A Minibinder for the Bacterial Death-on-Curing Protein, Swap by Swap

The target is the bacterial death-on-curing protein, a relative of the toxin half of a toxin–antitoxin pair. The binder is a minibinder, a single chain of 76 residues. Every structure and every binding outcome described here was computed; none was measured in a laboratory.

Target sequence: MAQRVAHAGRFVMPSGDGISPVCFDGREDDVARSIVGIHDLVVRIRGFNPTLSGSQVDELSGRVMAVVVCSFCTMFGVAPTERFGDIFDQIAFFAEHLAKDHVFHDGNKRTTLLVSLAFLARSGCIVDMPDMDSPEDNEMYRWIQDTVTGERTQNDLAEDLRRNSVMRSAE
Starting binder sequence: MLKEVFNFGFPGPEVSDEERKELDEALEEYIKYRGKDSPEYKKAKKRLKKVVKKLEKYPFAKDFLRVLRRNKVIDV

Co-folded model of the target and the binder:
């Protein structure tokens, strides 16, 4: 069952320009494990940690589950399309909470960056980033960092994402 | 291991489970030898390049592979 069944959701387009939030009801565990998988990739690329054991994956998946459910799932009858104006509001909420939860010993912000970009790309939305010699020079990494410190708001992050995104049309 | 990265459909609905597995295996071997100027790394890089090229026909996979390149996860 690799194909996803999109839940028929009501679009709420506050400005008429936003891309609809996603809903991952029934796939919470798959999403949580995918976040942990990206984290594993981040730390192995940087040479910090060996491959995670099955029990470590289970534990980390459990830690991210609250953020996954709050960001991407129906809670108390309220769907993500009812909670967020567009995908940028949704991903900014997700990124702030994932980065602040300190679930991961290292690579929290890098994991948050990559996962957030993947969700946006899944919805046809590409945040166009110039190639940088150092990952720390990436503007989105900086936006996430400033949100975590409280220097910028979650709404500021959403607007940064919205302003710098290019729509991948249906092609 | 790396299949969790693509498990929730991030390569896109058009990428098959077999294609995801092929990518995961190639990527795992590439990461294993990364940073070495060795015959094993050269082989792993060539394998990954072939798989990546096949997957780039799919819009989401193409975009996510670009994300990986720009974030220095892969160089193929």
């Amino acid at each position: 069952m690799a194909q996803r069944v999109a839940h028929a959701g009501r679009f709420v387009m506050p400005s008429g320009d936003g891309i609809s939030p996603v809903c991952f009801d029934g796939r919470e565990d798959d999403v949580a494990r995918s976040i942990v998988g990206i984290h594993d990739l981040v730390v192995r690329i940087r040479g910090f940690n060996p491959t995670l054991s099955g029990s470590q994956v289970d534990e980390l998946s459990g830690r991210v589950m609250a953020v996954v459910v709050c960001s991407f799932c129906t809670m108390f009858g309220v769907a993500p399309t009812e909670r967020f104006g567009d995908i940028f509001d949704q991903i900014a909420f997700f990124a702030e909470h994932l980065a602040k939860d300190h679930v991961f010993h290292d690579g929290n912000k890098r994991t948050t960056l990559l996962v957030s970009l993947a969700f946006l790309a899944r919805s046809g939305c590409i945040v166009d980033m110039p190639d940088m010699d150092s990952p720390e020079d990436n503007e989105m990494y900086r936006w996430i960092q400033d949100t975590v410190t409280g220097e910028r708001t979650q709404n500021d992050l959403a607007e940064d994402l919205r302003r710098n995104s290019v729509m991948r049309s249906a092609e | 291991m790396l299949k969790e990265v693509f498990n929730f459909g991030f390569p896109g609905p058009e990428v098959s489970d077999e294609e995801r597995k092929e990518l995961d295996e190639a990527l795992e071997e590439y990461i294993k030898y990364r940073g070495k100027d060795s015959p094993e790394y050269k082989k792993a890089k060539k394998r990954l390049k072939k798989v990546v090229k096949k997957l780039e026909k799919y819009p989401f996979a193409k975009d996510f592979l670009r994300v990986l390149r720009r974030n220095k996860v892969i160089d193929v």

The starting design lay across a patch made mostly of target helices, with target loops at its rim. Its first helix ran beside the target helix holding Asp30 to Ile45: binder Leu2 packed against target Leu41, Val5 against Gly37 and Ile38, and Phe8 against Asp30, Val31, Ser34 and Phe119. Glu4 rested on Arg33. Next to that helix, binder Phe10 filled a nonpolar spot formed by target Ala118, Phe119 and the side of Arg122. The binder's last helix covered target Leu114, Leu117, Ala118 and Ala121, and its end reached the acidic loop around target Asp128 to Asp133. There binder Arg70 formed salt bridges with Asp128 and Asp131. Ile31, Arg34 and Val73 of the binder gathered near target Ile45.

The first mutant combined Phe8→Arg + Arg20→Glu + Ile31→His. Phe8 had the broad contacts just described, Arg20 had no steady contact with the target, and Ile31 packed on target Leu41 and Ile45. The mutant was expected to be a weaker binder than the starting design, which stayed the current lead. Arg8 kept contact with Asp30 but lost Val31, Ser34 and Phe119, and it now sat close to target Arg27. His31 rested on Arg44 and Ile45, while Glu20 still touched nothing. Placing one positive charge near another is a likely cost, though the three swaps were not separated.

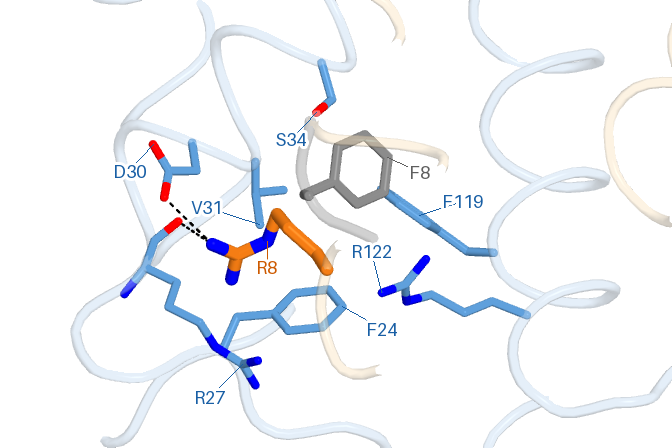
Close-up of Phe8→Arg, with the old side chain in gray, the new one in orange and target residues, including Arg27, Asp30 and Phe119, in blue. The close-ups each come from a single predicted structure, whose polar contacts are dashed; some don't hold up in repeat predictions, and the text doesn't count them.

The next mutant carried Leu27→Gln + Arg66→Lys + Arg70→Phe. In the current lead Leu27 had no steady contact and Arg66 only grazed target Ile126, but Arg70 held its two salt bridges and a side-chain hydrogen bond to the backbone of Met129. The result was a predicted loss, and the lead was unchanged. Phe70 made only slight contact with target Met132 and Asn138, Lys66 lost its touch, and Gln27 just reached Leu41. An uncharged ring probably suits this acidic loop poorly, although binder Glu4, Val5 and Ile31 also gave up contacts.

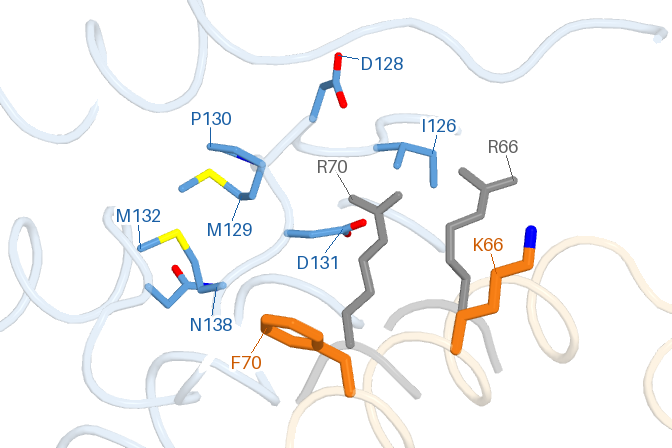
Close-up of Arg70→Phe and Arg66→Lys, near target Asp128, Met129, Asp131 and Asn138.

Arg34→Lys + Phe60→Pro came next. Arg34 packed on target Ile45, and Phe60 on Ala121 and Arg122. The predicted effect was close to nil, and the current lead was kept. Lys34 had a lighter hold on Ile45, and Pro60 kept Arg122 but not Ala121. Binder Phe64 gained Leu41, while Asp63 and Lys72 each lost a contact. Neither original side chain seemed essential in this pairing, perhaps because each replacement kept part of the old contact.

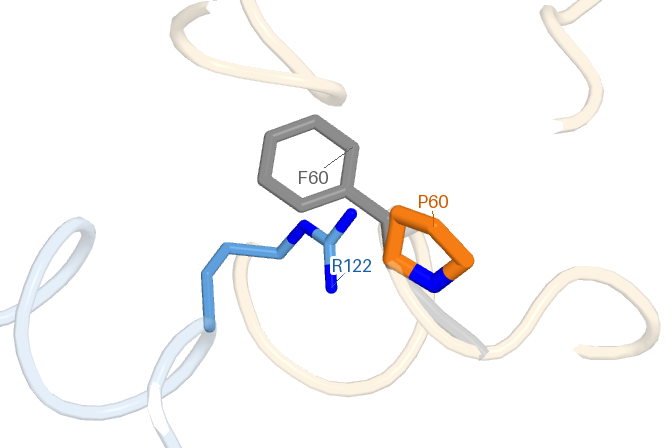
Close-up of Phe60→Pro beside target Arg122, with the old binder laid onto the new pose.

Another mutant joined Val5→Tyr + Asn7→Leu + Phe10→Tyr. Val5 packed on target Gly37 and Ile38, Asn7 lightly met Arg27 and Ser34, and Phe10 sat on Ala118, Phe119 and Arg122. This combination was predicted to be strongly harmful, so the lead stood. The modelling did not settle on a trustworthy placement of the mutant, so its new contacts cannot be read, nor can the fault be assigned to one residue. One possibility is that the polar hydroxyls of the two tyrosines fitted poorly where nonpolar side chains had been.

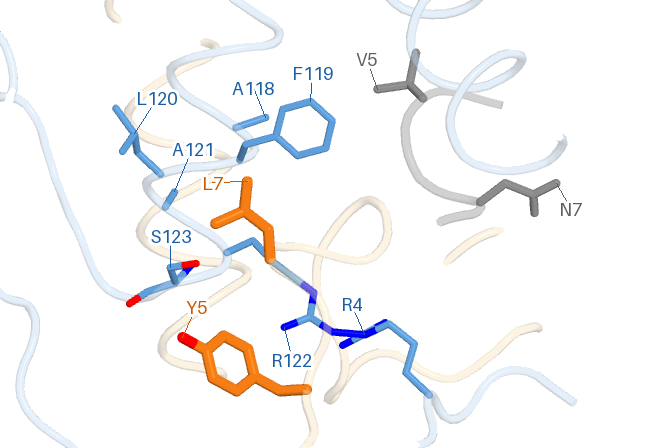
Close-up of Val5→Tyr and Asn7→Leu, with the variant laid onto the earlier design's pose near target Ala118, Phe119 and Arg122.

Arg34→Tyr + Asn71→Glu was then tried. Arg34 again had Ile45 as its partner, and Asn71 packed on target Leu114. The mutant was predicted to be harmless but no better, and the current lead remained. Tyr34 still packed on Ile45. Glu71 touched Leu113 as well as Leu114, formed a hydrogen bond to Asn138, and made another from its own backbone to Arg110. Against this, Val5 lost Ile38, Ile31 lost Ile45 and Arg70 lost its salt bridge with Asp128, so gains and losses may have cancelled.

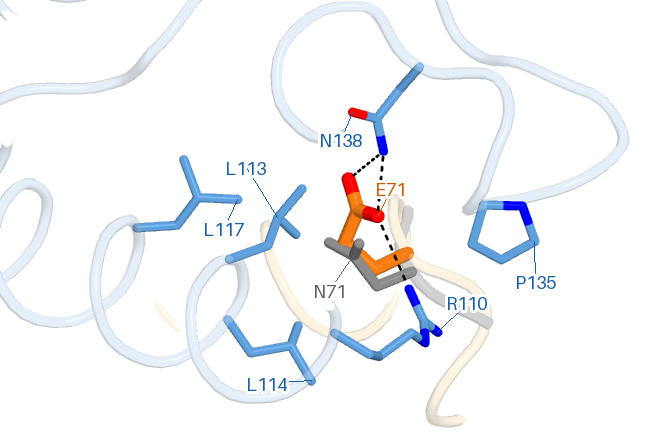
Close-up of Asn71→Glu, near target Arg110, Leu113, Leu114 and Asn138.

The following mutant held Glu4→Asp + Lys53→Glu + Lys62→Arg. Glu4 packed on target Arg33 and made a hydrogen bond from its backbone to Ser34; neither lysine had a steady contact. This was a predicted gain, and the mutant became the current lead. Asp4 kept the backbone bond and now formed a salt bridge with Arg33, a natural match of opposite charges. Asn7 also gained Asp30 and a backbone hydrogen bond to Ser34. Arg62, by contrast, came near the like-charged Arg168, and Glu53 touched nothing. The salt bridge is a plausible source of the gain, but no variant isolated it.

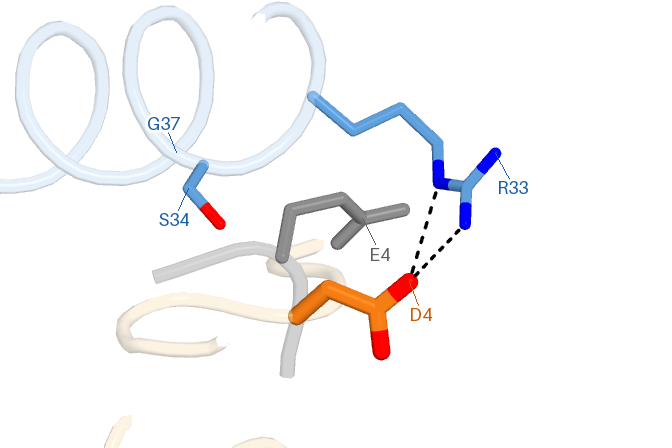
Close-up of Glu4→Asp, near target Arg33, Ser34 and Gly37.

On this new lead came Leu2→Ile + Gly9→Met + Arg34→Tyr. Leu2 packed on target Asp40 and Leu41, Gly9 brushed several residues including Arg27 and Arg122, and Arg34 sat on Ile45. The predicted effect was negative, and the lead was retained. Ile2 kept Leu41 only, Met9 packed on Ala118 and Phe119, and Tyr34 held Ile45. Meanwhile Asn7 and Phe8 both lost their backbone hydrogen bonds to Ser34. Those lost polar contacts may outweigh what Met9 added, though which swap caused them is unknown.

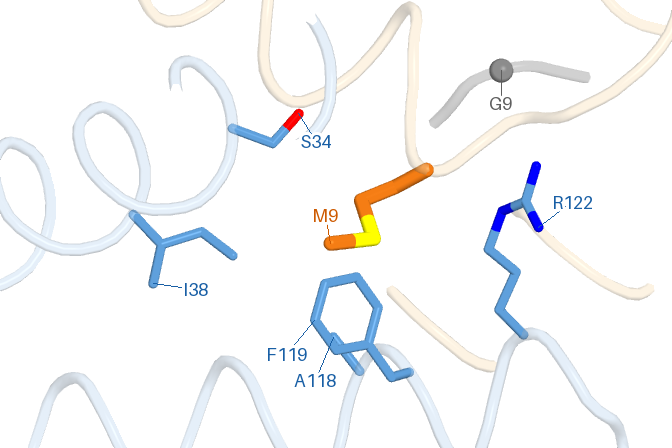
Close-up of Gly9→Met, with the old binder laid onto the new pose near target Ala118, Phe119 and Arg122.

Met1→Leu + Gly35→Asn + Phe60→Gln followed. Met1 just touched target Asp40, Gly35 had no steady contact, and Phe60 packed on Ala118, Ala121 and Arg122. The mutant was expected to be a stronger binder and became the current lead. The binder shifted on the target. Gln60 left its old partners for Arg168, Leu1 lightly touched Gly37, and Asn35 lightly touched Ile45. Val5 gained Ser34 and Gly37, while Asp4 lost its backbone bond to Ser34. A polar glutamine may sit more easily than phenylalanine beside a charged arginine, but the three swaps share the credit.

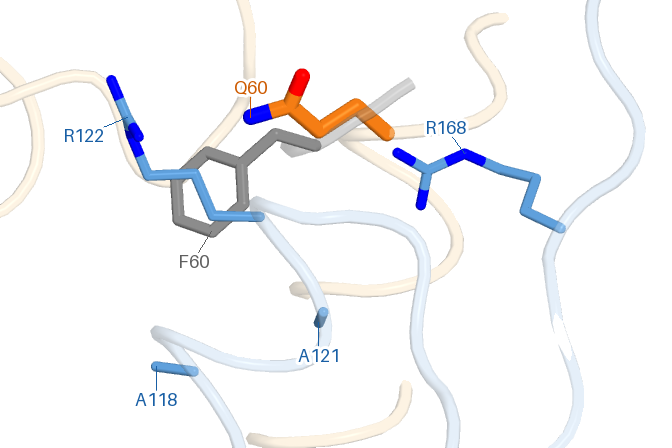
Close-up of Phe60→Gln, near target Ala118, Ala121, Arg122 and Arg168.

Val5→Asn + Phe8→Val + Asn71→Leu was the next set. Val5 packed on target Ser34, Gly37 and Ile38; Phe8 spread over Phe24, Arg27, Asp30, Val31, Ser34, Phe119 and Arg122; Asn71 rested on Leu114. The outcome was a predicted loss, leaving the lead in place. The pose moved again. Asn5 merely grazed Asp30, and Val8 packed on Arg27 alone, with a backbone hydrogen bond to Arg122. Leu71 gained Leu113 and Leu117. The likely problem was lost nonpolar surface at positions 5 and 8, which the extra leucine contacts did not repay.

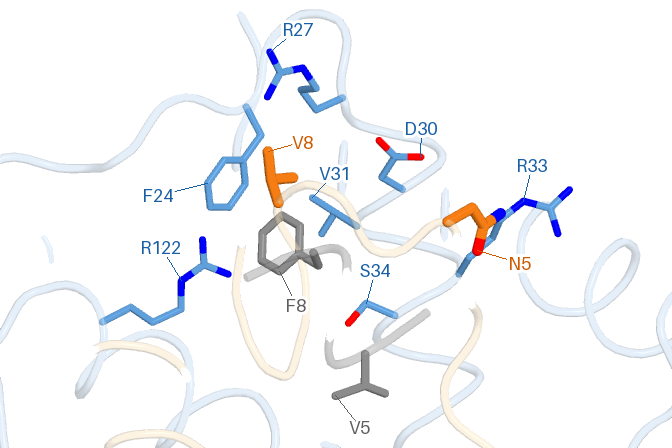
Close-up of Phe8→Val and Val5→Asn, near target Arg27, Asp30, Val31 and Ser34.

Phe10→Tyr + Asn35→Phe + Asn71→Val came after it. Phe10 packed on target Ile38, Ala118, Phe119 and Arg122, Asn35 barely met Ile45, and Asn71 sat on Leu114. A large predicted loss resulted, and the current lead stayed. Tyr10 kept only Arg122. Phe35 packed on Ile45, Arg46 and Gly47, and Val71 on Leu113 and Leu114, so two positions gained contact while the mutant as a whole fared badly. The tyrosine's added polar group may be unwelcome in the nonpolar spot, which would also fit the earlier tyrosine mutant.

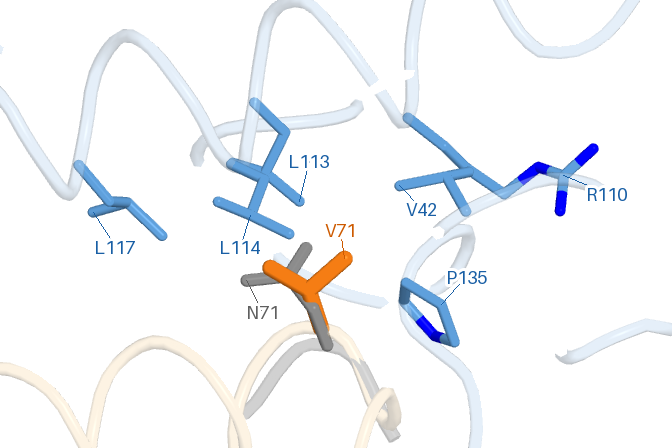
Close-up of Asn71→Val, near target Leu113, Leu114 and Leu117.

Ile31→His + Arg70→Leu + Lys72→Arg turned to the acidic loop. Ile31 packed on target Arg44. Arg70 had a salt bridge with Asp131 and side-chain hydrogen bonds to the backbones of Val127 and Met129. Lys72 bonded to the backbone of Met132 and packed on Asp133 and Pro135. The mutant was predicted to be much weaker, and the lead held. His31 only skimmed Leu41, Leu70 packed on Asp131, and Arg72 moved its hydrogen bond to the backbone of Asp133. A nonpolar leucine against a charged aspartate is a probable mismatch, as phenylalanine had been, but the other swaps may matter too.

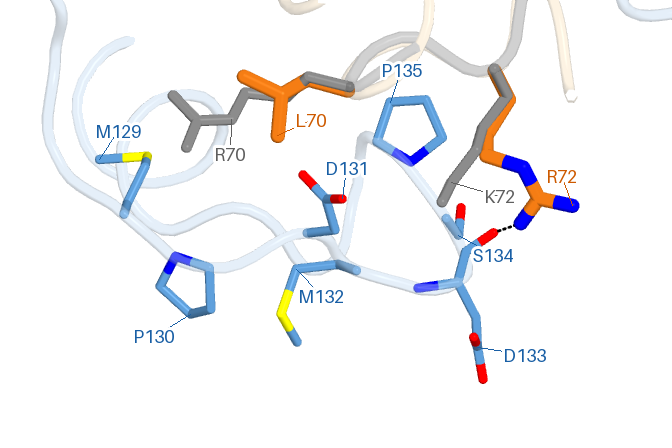
Close-up of Arg70→Leu and Lys72→Arg, near target Met129, Asp131, Met132 and Asp133.

Arg62→Asn + Val67→Leu + Lys72→Arg was made next. Arg62 lightly touched target Arg168 and Glu171, Val67 packed on Leu114, Leu117 and Ala118, and Lys72 had the contacts just given. Again the predicted effect was strongly negative, and the lead did not change. Asn62 touched nothing, Leu67 kept all its partners, and Arg72 kept the bond to Met132 but lost Asp133 and Pro135. Phe10, Phe64 and Arg70 each lost a contact as well. These modest changes do not clearly explain so large a drop.

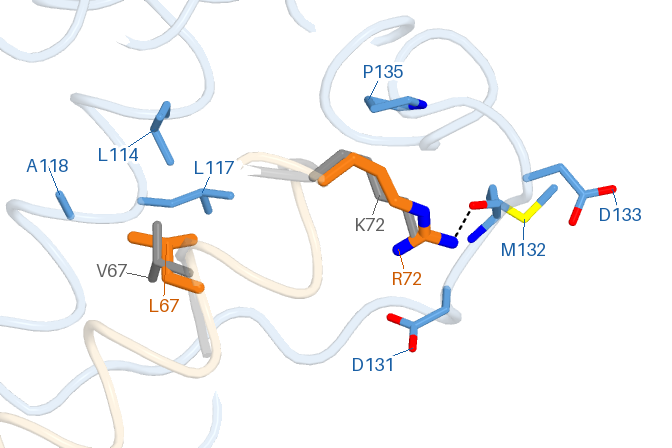
Close-up of Lys72→Arg and Val67→Leu, near target Leu114, Leu117, Met132 and Asp133.

Lys45→Arg + Arg70→Gln was a smaller set. Lys45 had no steady contact, and Arg70 had its salt bridge and backbone-directed bonds. The mutant was predicted to bind about as well as the current lead, which was kept. Gln70 made only light contacts, among them Val127 and Met129, Arg45 touched nothing, and Arg66 gained Ile126. An uncharged but polar side chain appeared tolerable here, even without the salt bridge.

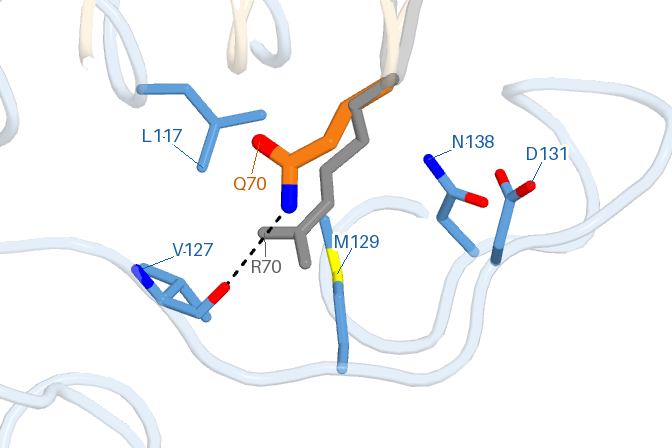
Close-up of Arg70→Gln, near target Leu117, Val127, Met129 and Asp131.

Gly9→His + Arg70→Gln paired the same glutamine with a different partner. Gly9 had no steady contact in the lead, and Arg70 was as before. No real change was predicted, and the lead remained. This time Gln70 formed a hydrogen bond to the backbone of Val127. His9 packed on Ala118 and Phe119, while Phe10 lost those two residues and Ile38. The histidine may simply have taken over surface that Phe10 gave up.

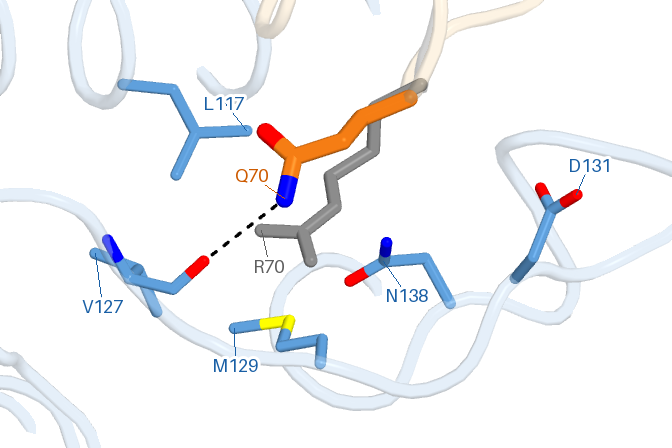
Close-up of Arg70→Gln in the Gly9→His pairing, near target Val127, Met129, Asp131 and Asn138.

Phe6→Leu + Arg70→Gln used the glutamine once more. Phe6 had no steady target contact, and Arg70 still held its salt bridge and hydrogen bonds. The mutant was expected to be a stronger binder and became the current lead. Gln70 again bonded to the backbone of Val127, and Lys72 now formed a salt bridge with Asp131. Pro59 gained Arg168 and Arg66 gained Ile126, while Phe64 and Val67 each lost a contact. The lysine may have replaced the charge pairing that Arg70 gave up. Leu6 touched no target residue, so the contacts do not show what it contributed.

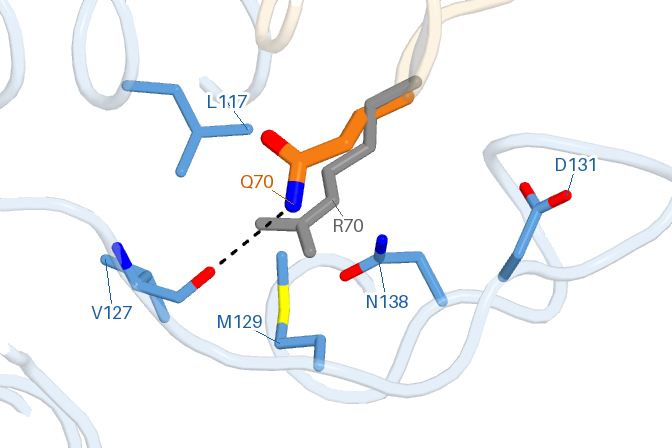
Close-up of Arg70→Gln in the Phe6→Leu pairing, near target Val127, Met129 and Asp131.

That was the last mutant, and it is the best design overall, predicted to bind far more strongly than the starting one. It carries Met1→Leu, Glu4→Asp, Phe6→Leu, Gly35→Asn, Lys53→Glu, Phe60→Gln, Lys62→Arg and Arg70→Gln.

Final binder sequence: LLKDVLNFGFPGPEVSDEERKELDEALEEYIKYRNKDSPEYKKAKKRLKKVVEKLEKYPQARDFLRVLRQNKVIDV

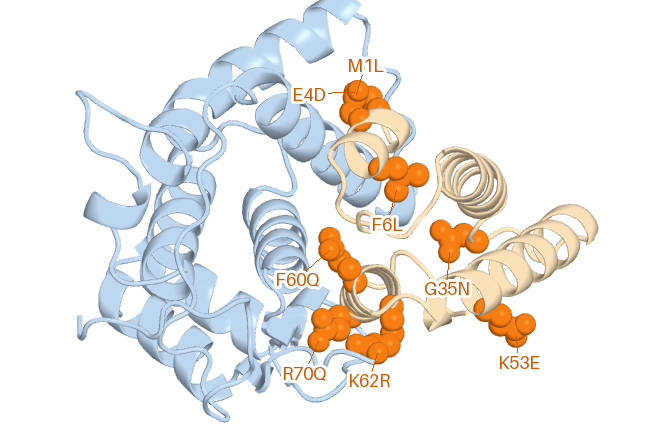
The whole final complex, target in pale blue and binder in pale orange, with the side chains that differ from the start shown as orange spheres.

What this target wants, as far as the predictions go, is a nonpolar first helix with an acid set into it. They favor phenylalanine at binder positions 8 and 10 and valine at 5, against target Val31, Gly37, Ile38, Ala118 and Phe119. Arginine or valine at 8, tyrosine or asparagine at 5, and tyrosine at 10 appeared only in losing mutants, though always with other swaps. Aspartate at 4 suits target Arg33. Isoleucine at 31 is the safer choice, since both histidine mutants lost.

On the last helix, polar or acidic side chains at 60 and 63 suit target Arg168. By the acidic loop, position 70 accepts arginine or glutamine, while phenylalanine and leucine came with losses. Lysine at 72 is worth keeping, since both arginine mutants fell sharply, but neither tested that swap alone. Position 34 looks forgiving as long as Ile45 stays covered. At 71, glutamate was harmless, whereas leucine and valine came with losses despite touching more of the target. More contact at one position, then, is a poor reason to disturb the phenylalanines or the charge pairs.